Fitting an antibody to ribosomal protein bL12

A protein surface that mixes exposed hydrocarbon with charged side chains poses an awkward problem: a binder has to cover the oily parts without burying charges that have no partner. The target here, large ribosomal subunit protein bL12 from Bifidobacterium longum subsp. infantis, offers such a surface, mostly on helices.

The target sequence is: MAKYTNDELLEAFGEMTLVELSEFVKAFEEKFDVEAAAPVAAVAAVAGAAAPAEEEKDEFDVILSAVGDKKIQVIKAVRAITSLGLAEAKALVDGAPKAVLEKAKKEDAEKAKAQLEEAGASVELK

The starting antibody Fv is: VH: EVQLVESGGGLVKPGGSLRLSCAASGFTFSSYTMHWVRQTPEKRLEWVATIGSLSTMTYFPDSVKGRFTISRDNAKNSLYLQMNSLRAEDTAVYYCARELTDPDSNNPIGLDVWGQGTTVTVSS VL: DIVMTQTPLSLSVTPGQPASISCKSSQRLVDDDGKSLLNWYLQKPGQSPQLLIYYASKRFSGVPDRFSGSGSGTDFTLKISRVEAEDVGVYYCMQEYSIPLTFGGGTKVEIK

The two are predicted to dock like this:
Amino acid sequence: MAKYTNDELLEAFGEMTLVELSEFVKAFEEKFDVEAAAPVAAVAAVAGAAAPAEEEKDEFDVILSAVGDKKIQVIKAVRAITSLGLAEAKALVDGAPKAVLEKAKKEDAEKAKAQLEEAGASVELK
Amino acid sequence: EVQLVESGGGLVKPGGSLRLSCAASGFTFSSYTMHWVRQTPEKRLEWVATIGSLSTMTYFPDSVKGRFTISRDNAKNSLYLQMNSLRAEDTAVYYCARELTDPDSNNPIGLDVWGQGTTVTVSS
Amino acid sequence: DIVMTQTPLSLSVTPGQPASISCKSSQRLVDDDGKSLLNWYLQKPGQSPQLLIYYASKRFSGVPDRFSGSGSGTDFTLKISRVEAEDVGVYYCMQEYSIPLTFGGGTKVEIK
Repeated sequence: MAKYTNDELLEAFGEMTLVELSEFVKAFEEKFDVEAAAPVAAVAAVAGAAAPAEEEKDEFDVILSAVGDKKIQVIKAVRAITSLGLAEAKALVDGAPKAVLEKAKKEDAEKAKAQLEEAGASVELK
Repeated sequence: EVQLVESGGGLVKPGGSLRLSCAASGFTFSSYTMHWVRQTPEKRLEWVATIGSLSTMTYFPDSVKGRFTISRDNAKNSLYLQMNSLRAEDTAVYYCARELTDPDSNNPIGLDVWGQGTTVTVSS
Repeated sequence: DIVMTQTPLSLSVTPGQPASISCKSSQRLVDDDGKSLLNWYLQKPGQSPQLLIYYASKRFSGVPDRFSGSGSGTDFTLKISRVEAEDVGVYYCMQEYSIPLTFGGGTKVEIK
């Protein structure tokens, strides 16, 4: 049961100065043990701010799960990601499903996934 | 202006270890695949190691696999070759080399920049 | 492993005359785009190798047009149309089709 409507809360926040709102965001973060990514945007989303999903891991295997219809383009993407020779990249793609990267950082894994998907492959991060 | 400079060569006994360094300048080191290539006293060129722009992507021939490790420190623009369990046949001039890649095809163009080399002698 | 066989082992050439060097691979080096992943290098006396030719026939930046490469598949040739004194050194072919990356045994070119 909500004690206040969203409109009532927004009216109260609209009466605050930027300094007061900044202080409120800090107090909110401390009370609920959360951290806002961007103060203005985070305040607008505070009621809907999910607790951050638990960061399960910071390293991923990038799995080429299916090659698709553009095999040559997938091979070129694998070569860009791995620096493998042509024969080895072809063997990797022919042996799908197979890991293209192992224990990659999240940022690198997502970048590699995007490159492979742009080439027409199906990719899983594990 | 693009330059690679090797160091760390020397005389070592069989079974010993040695660490080679390669200092890079004049280019965005972190974007390039790098290699170590050695030249034997007989003037044969032998590929020794590759490291991709992702530090976990490393490759070796069977002759050195398990004994040599390649690494890079992109913040220091530096490439390394750790050589363990050295043998007489590892005696060579060791070059670091940059791989140039064709952006349209991702094919290798070739090793377009080489250092001056550092000499490793493995002898009793 | 891909074996790269160069012939001849050495050439002695009169200045201004042509030279021809052969490189044969134990398997095809052609990618799906029709490009051969075969490079040529020159190592001048006391220097590191330098890239001359890539894709079997493409001159690298700054390489004089007297150097030309040809061939596809397994048989490759480097030609120097008019050998000059600065062309002295050891020439190597190299394949980047498959690991281990492998070089030819070298061809020494000298002026007589």

Every complex is a computer model, and every outcome is predicted from those models rather than measured. Numbering runs sequentially along each chain, not by an antibody scheme. Binder residues are marked heavy or light, and unmarked ones belong to the target. Each mutant is compared with the baseline, the best design so far.

The first mutant combines glutamate in place of heavy Leu54, serine in place of heavy Thr56, glutamine in place of heavy Met57 and isoleucine in place of heavy Thr101. In CDR-H2, the old leucine rests on Leu101 and Asp108, the threonine grazes Glu102, and the methionine lies against Thr82 and Leu101. Heavy Thr101, in CDR-H3, has no lasting partner. Computed binding goes up sharply, and this becomes the baseline.

The antibody shifts. Heavy Glu54 meets Leu101 and hydrogen-bonds to the Glu102 backbone despite the like charges, while heavy Ser56 also bonds to Glu102. Heavy Gln57 touches Leu84 and Leu92 and bonds to the Val100 backbone, and heavy Ile101 only skims the target. The new hydrogen bonds may help, but no single swap can take the credit.

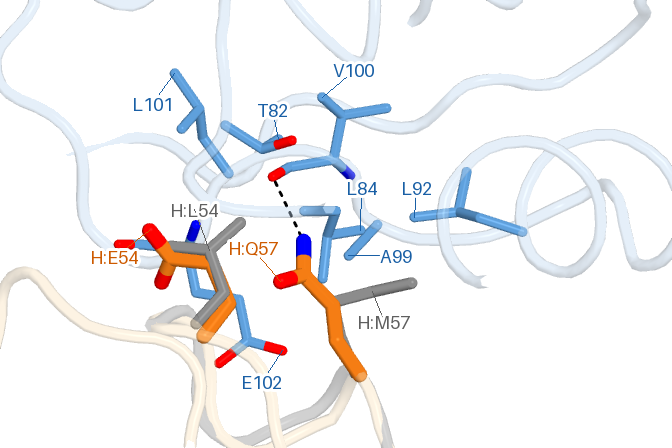
Heavy Met57 to glutamine and heavy Leu54 to glutamate are overlaid near Leu84, Val100, Leu101 and Glu102, with old side chains gray, new ones orange and target residues blue. Throughout, dashed lines are the polar contacts of just the one model drawn; the description keeps to bonds found in a majority of the models.

Next comes leucine in place of heavy Glu99, a CDR-H3 residue with no persistent target contact. The mutant ranks far worse, and the model cannot place it reliably. Contacts do not explain this, though the glutamate may support the loop's shape.

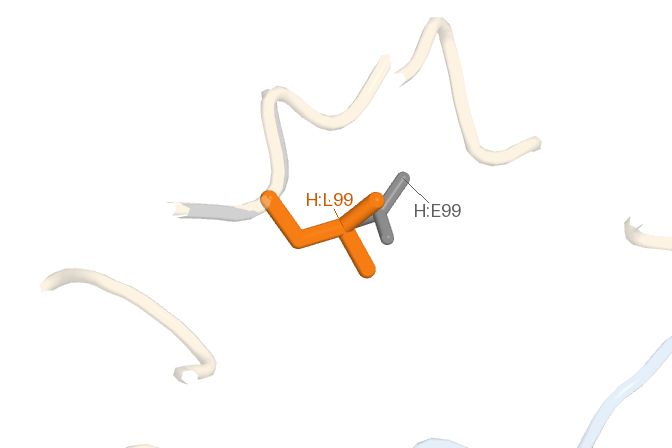
Leucine is overlaid on heavy Glu99.

Heavy Gln57, which touches Leu84 and Leu92 and bonds to Val100, is swapped for phenylalanine. Predicted binding is much weaker. No dependable arrangement emerges, perhaps because a rigid ring fits poorly here.

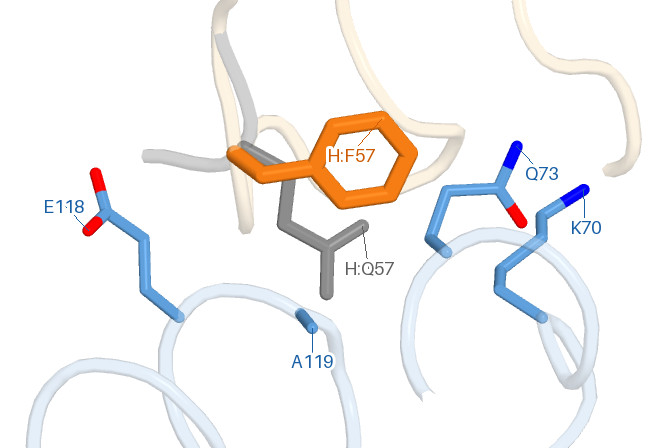
Phenylalanine is overlaid on heavy Gln57, with Lys70, Gln73, Glu118 and Ala119 drawn.

Glutamine in place of heavy Ser105 lengthens a CDR-H3 side chain that just brushes Arg79. The ranking is essentially unchanged, so the serine stays. Glutamine makes the same glancing contact, suggesting a peripheral position.

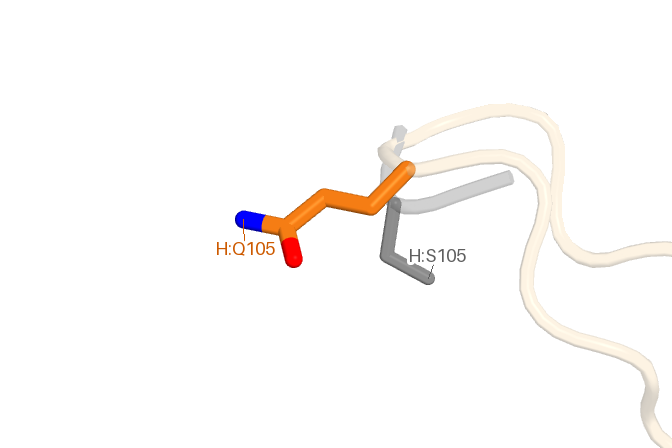
Glutamine replaces heavy Ser105.

In CDR-L3, glutamine goes in place of light Tyr97, which leans on Leu86 and makes a backbone hydrogen bond to Lys90. The modelled interface deteriorates. The bond survives but the Leu86 contact does not, so the ring probably matters as a cover for that leucine.

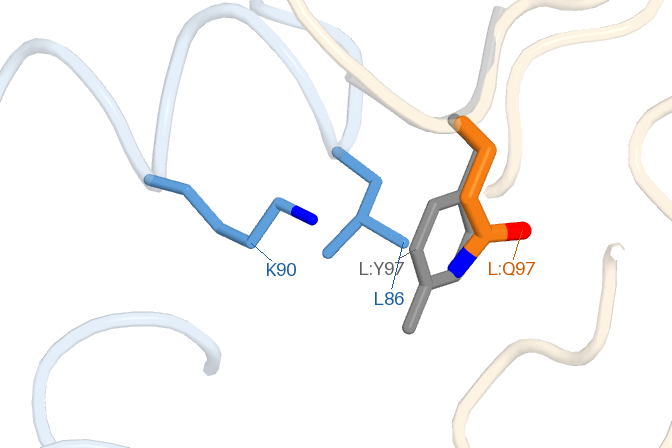
Glutamine replaces light Tyr97 beside Leu86 and Lys90.

Tryptophan in place of light Asp32 changes a CDR-L1 residue that forms a salt bridge with Lys76. Computed binding goes down. The indole reaches Ile72, Ile75, Lys76 and Leu86, but its fit apparently does not repay the lost charge pair.

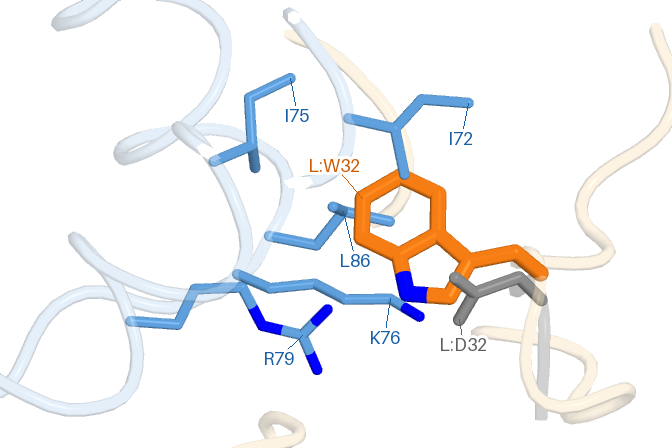
Tryptophan replaces light Asp32 among Ile72, Ile75, Lys76 and Leu86.

Another mutant has glutamine in place of heavy Glu54, which contacts Leu101 and Glu102 and bonds to the latter's backbone. It ranks far worse, with no trustworthy docking. Removing a repulsion between two acids might have been expected to help, and the contacts leave the result unexplained.

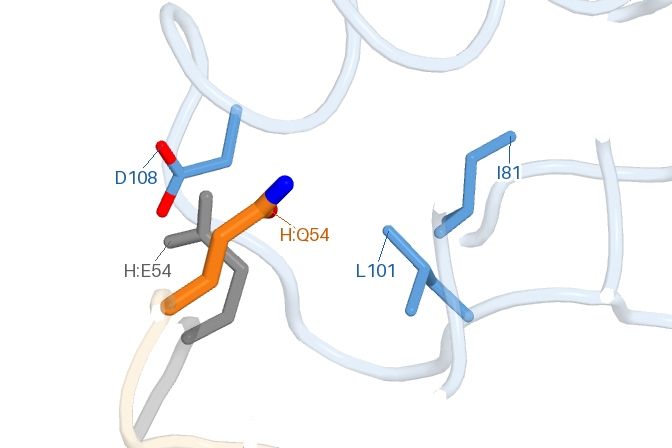
Glutamine is overlaid on heavy Glu54, with Ile81, Leu101 and Asp108 drawn.

Phenylalanine now goes in place of light Asp32, the salt-bridge partner of Lys76. Predicted binding is stronger, and the swap joins the baseline. The ring lies across Ile72, Ile75, Lys76 and Leu86, and light Ser98 gains a hydrogen bond to Lys90, although heavy-chain bonds to Ser83 are lost. Tryptophan reaches the same residues, so the smaller ring probably matches the shape of this hydrophobic patch better.

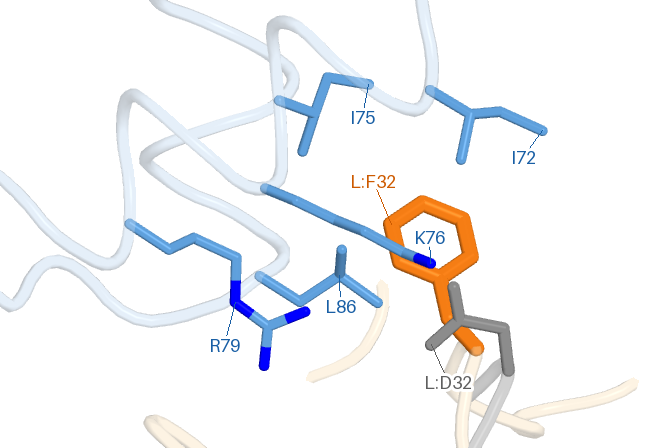
Phenylalanine replaces light Asp32 among Ile72, Ile75, Lys76 and Leu86.

Glycine in place of heavy Asn106 strips a CDR-H3 residue that rests on Arg79 and bonds to it through the backbone. Computed binding drops steeply, and the antibody's placement becomes uncertain. Glycine may leave the loop too flexible as well as removing the side-chain contact.

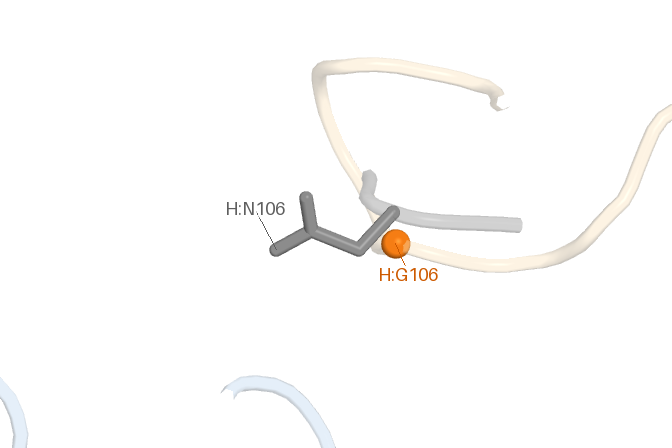
Glycine is overlaid on heavy Asn106.

Alanine in place of heavy Ser56 removes the hydroxyl from a residue that bonds to Glu102 through both side chain and backbone. The modelled interface deteriorates badly. Alanine finds no stable partner, the antibody moves, and heavy Glu54 leaves Leu101. The hydroxyl seems to help position CDR-H2.

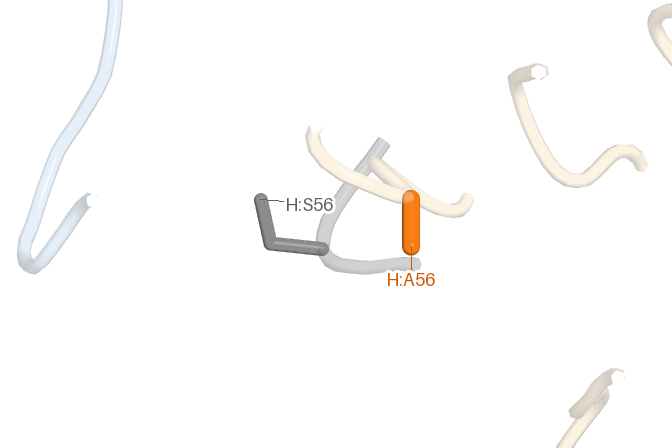
Alanine is overlaid on heavy Ser56.

Also in CDR-H2, phenylalanine goes in place of heavy Tyr59, which touches Glu88 and Ala91 and bonds to the Glu88 backbone. This ranks slightly better and is carried forward. The ring loses the bond, keeps both neighbours and adds Leu84, while heavy Glu54 parts from Glu102. A purely nonpolar ring may suit this spot a little better.

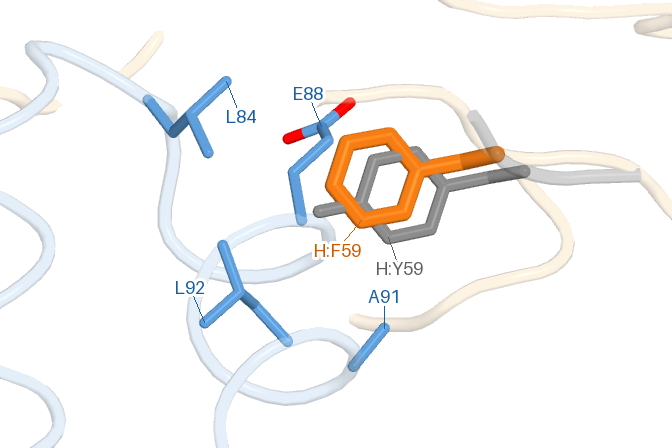
Phenylalanine replaces heavy Tyr59 near Leu84, Glu88 and Ala91.

Aspartate in place of heavy Asn106 puts a charge on a residue that now bonds to Arg79 through its own backbone and also to the arginine's backbone. Predicted binding is weaker. Only the first bond remains, plausibly because aspartate lacks the amide's hydrogen-bond donor.

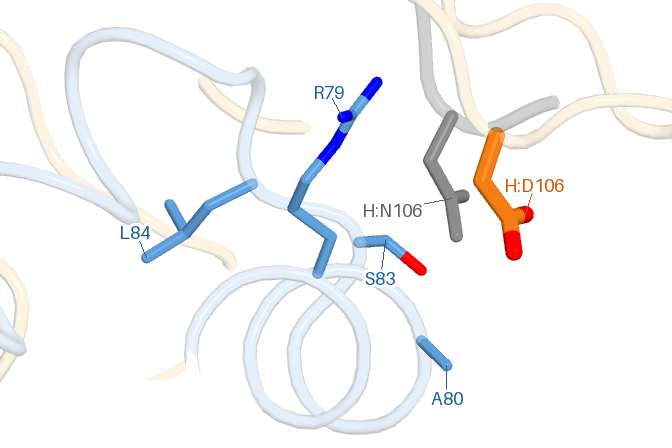
Aspartate replaces heavy Asn106 near Arg79, Ala80 and Ser83.

In CDR-H1, leucine goes in place of heavy Thr33, which only grazes Leu84. The mutant ranks worse. Leucine settles against Leu84 and Glu88, but heavy Glu54 loses Leu101, so the added bulk may disturb the neighbouring loop.

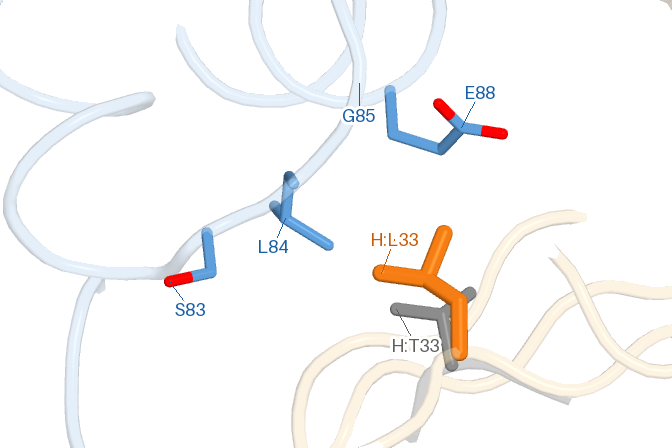
Leucine replaces heavy Thr33 beside Ser83, Leu84 and Glu88.

Tyrosine in place of heavy His35 enlarges another CDR-H1 residue, one in faint contact with Glu88. Computed binding goes down. Tyrosine hydrogen-bonds to Glu88, while light Ile99 loses Ala91. Crowding may outweigh the new bond, though the contacts give no clear answer.

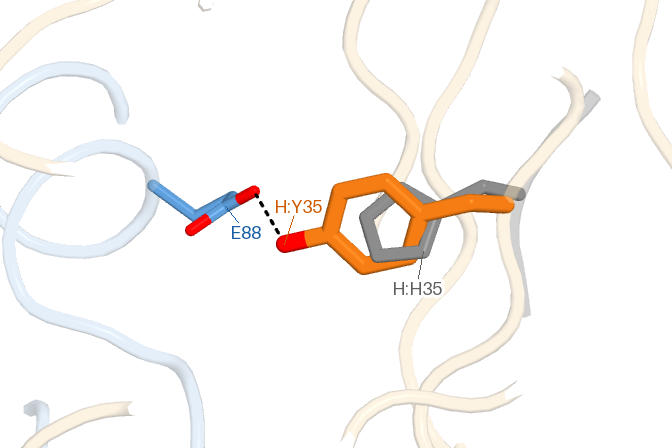
Tyrosine replaces heavy His35 next to Glu88.

Phenylalanine in place of heavy Gln57 is tried on the present baseline, where the glutamine touches Thr82 and Leu84 and bonds to the Val100 backbone. Predicted binding is far weaker. The ring contacts Thr82, Leu84, Leu92 and Val100, but the bond is gone, heavy Glu54 loses Leu101 and heavy Phe59 loses Leu84. It seems to gain room at its neighbours' expense.

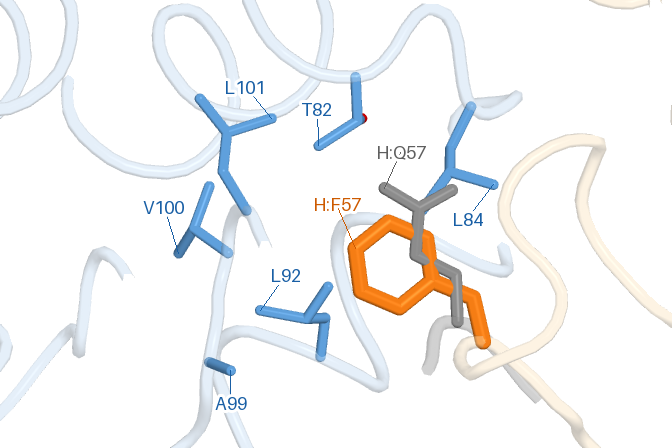
Phenylalanine replaces heavy Gln57 among Thr82, Leu84, Leu92 and Val100.

Valine in place of light Ser98 alters the CDR-L3 residue whose side chain bonds to Lys90. The modelled interface deteriorates. Valine merely brushes Ala87 and Lys90, and the missing hydroxyl is a likely cause.

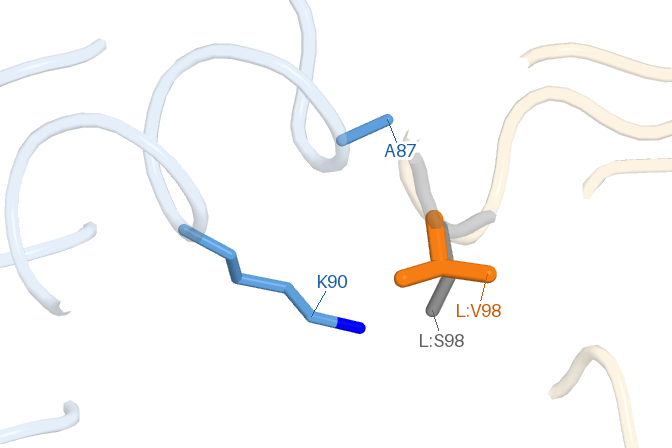
Valine replaces light Ser98 near Ala87 and Lys90.

In CDR-L1, phenylalanine goes in place of light Leu37, which sits against Leu86. Computed binding falls a long way. The ring still meets Leu86, but light Phe32 loses Ile75 and light Ser98 loses its bond to Lys90, suggesting too little space for a larger group.

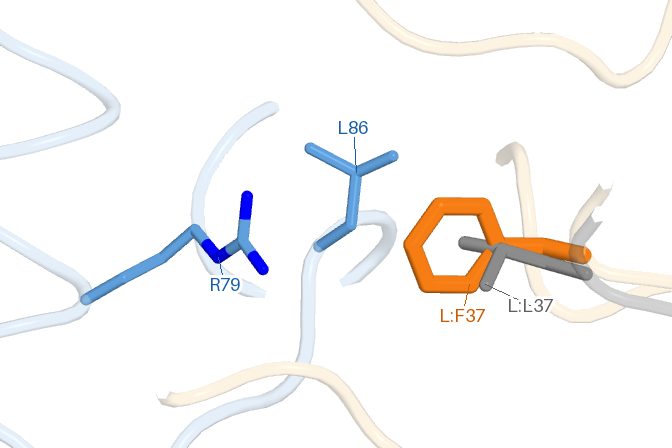
Phenylalanine replaces light Leu37 near Arg79 and Leu86.

Aspartate in place of light Phe32 restores the original residue where the ring covers Ile72, Ile75, Lys76 and Leu86. This ranks worse. The Lys76 salt bridge returns, but light Asp31 loses its own with Arg79. Well-fitted hydrophobic contact again appears to be worth more here than the charge pair.

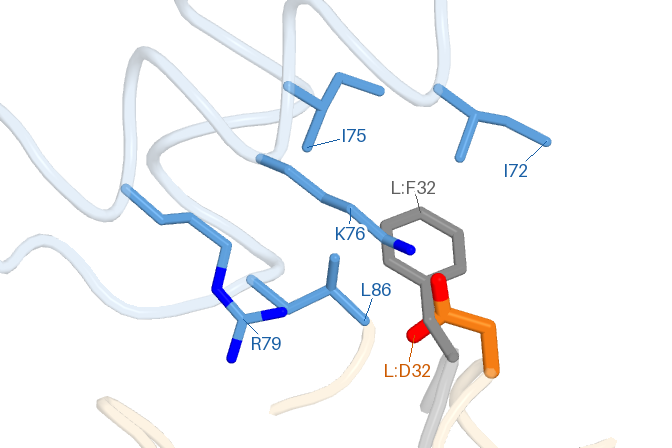
Aspartate replaces light Phe32 near Ile72, Ile75, Lys76 and Arg79.

Leucine in place of heavy Gln57 puts plain hydrocarbon where the amide residue meets Thr82, Leu84 and the Val100 backbone. Computed binding holds about level, and glutamine is kept. Leucine touches Thr82 and Leu92 without the hydrogen bond, which suggests that phenylalanine's trouble here is size or shape.

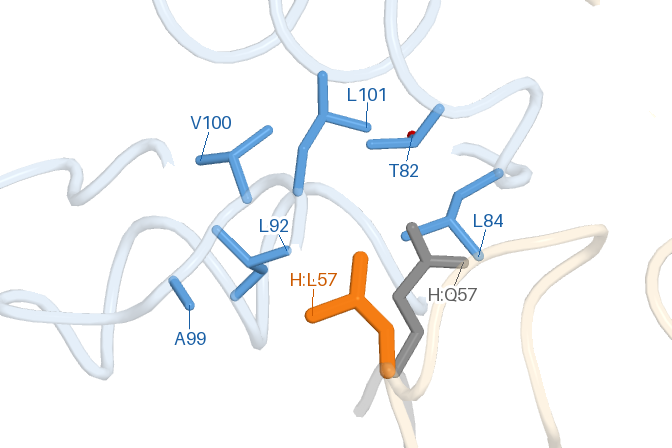
Leucine replaces heavy Gln57 among Thr82, Leu84, Leu92 and Val100.

The best design overall carries heavy Glu54, heavy Ser56, heavy Gln57, heavy Phe59, heavy Ile101 and light Phe32. It ranks far better than the start, and its interface is modelled with confidence.

Its sequence is: VH: EVQLVESGGGLVKPGGSLRLSCAASGFTFSSYTMHWVRQTPEKRLEWVATIGSESSQTFFPDSVKGRFTISRDNAKNSLYLQMNSLRAEDTAVYYCARELIDPDSNNPIGLDVWGQGTTVTVSS VL: DIVMTQTPLSLSVTPGQPASISCKSSQRLVDFDGKSLLNWYLQKPGQSPQLLIYYASKRFSGVPDRFSGSGSGTDFTLKISRVEAEDVGVYYCMQEYSIPLTFGGGTKVEIK

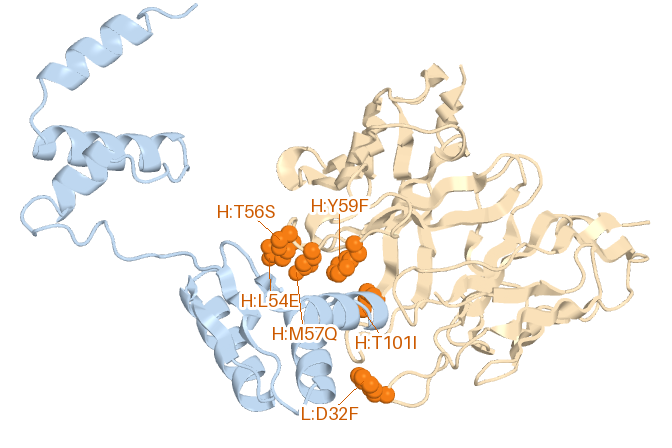
The whole final complex shows the target in pale blue and the binder in pale orange, with side chains that differ from the start as orange spheres.

Against this target, the predictions favor hydrophobic cover of closely matched size. Phenylalanine at light 32 spans Ile72, Ile75, Lys76 and Leu86, while leucine at light 37 and tyrosine at light 97 also cover Leu86. Light Ile99 and heavy Phe59 lie over Glu88 and Ala91, with phenylalanine only slightly preferred to tyrosine.

Around these they favor particular polar residues: serine at light 98 for Lys90, serine at heavy 56 beside Glu102, glutamate at heavy 54 by Leu101, and asparagine at heavy 106 for Arg79, which heavy Asn107 and light Asp31 also hold. Heavy 57 accepts glutamine or leucine, and heavy Glu99 is best kept despite its lack of steady contact. They disfavor stripping these small polar groups and adding bulk, as with tryptophan at light 32, phenylalanine at light 37 or heavy 57, leucine at heavy 33 or tyrosine at heavy 35, even when the larger residue makes new contacts.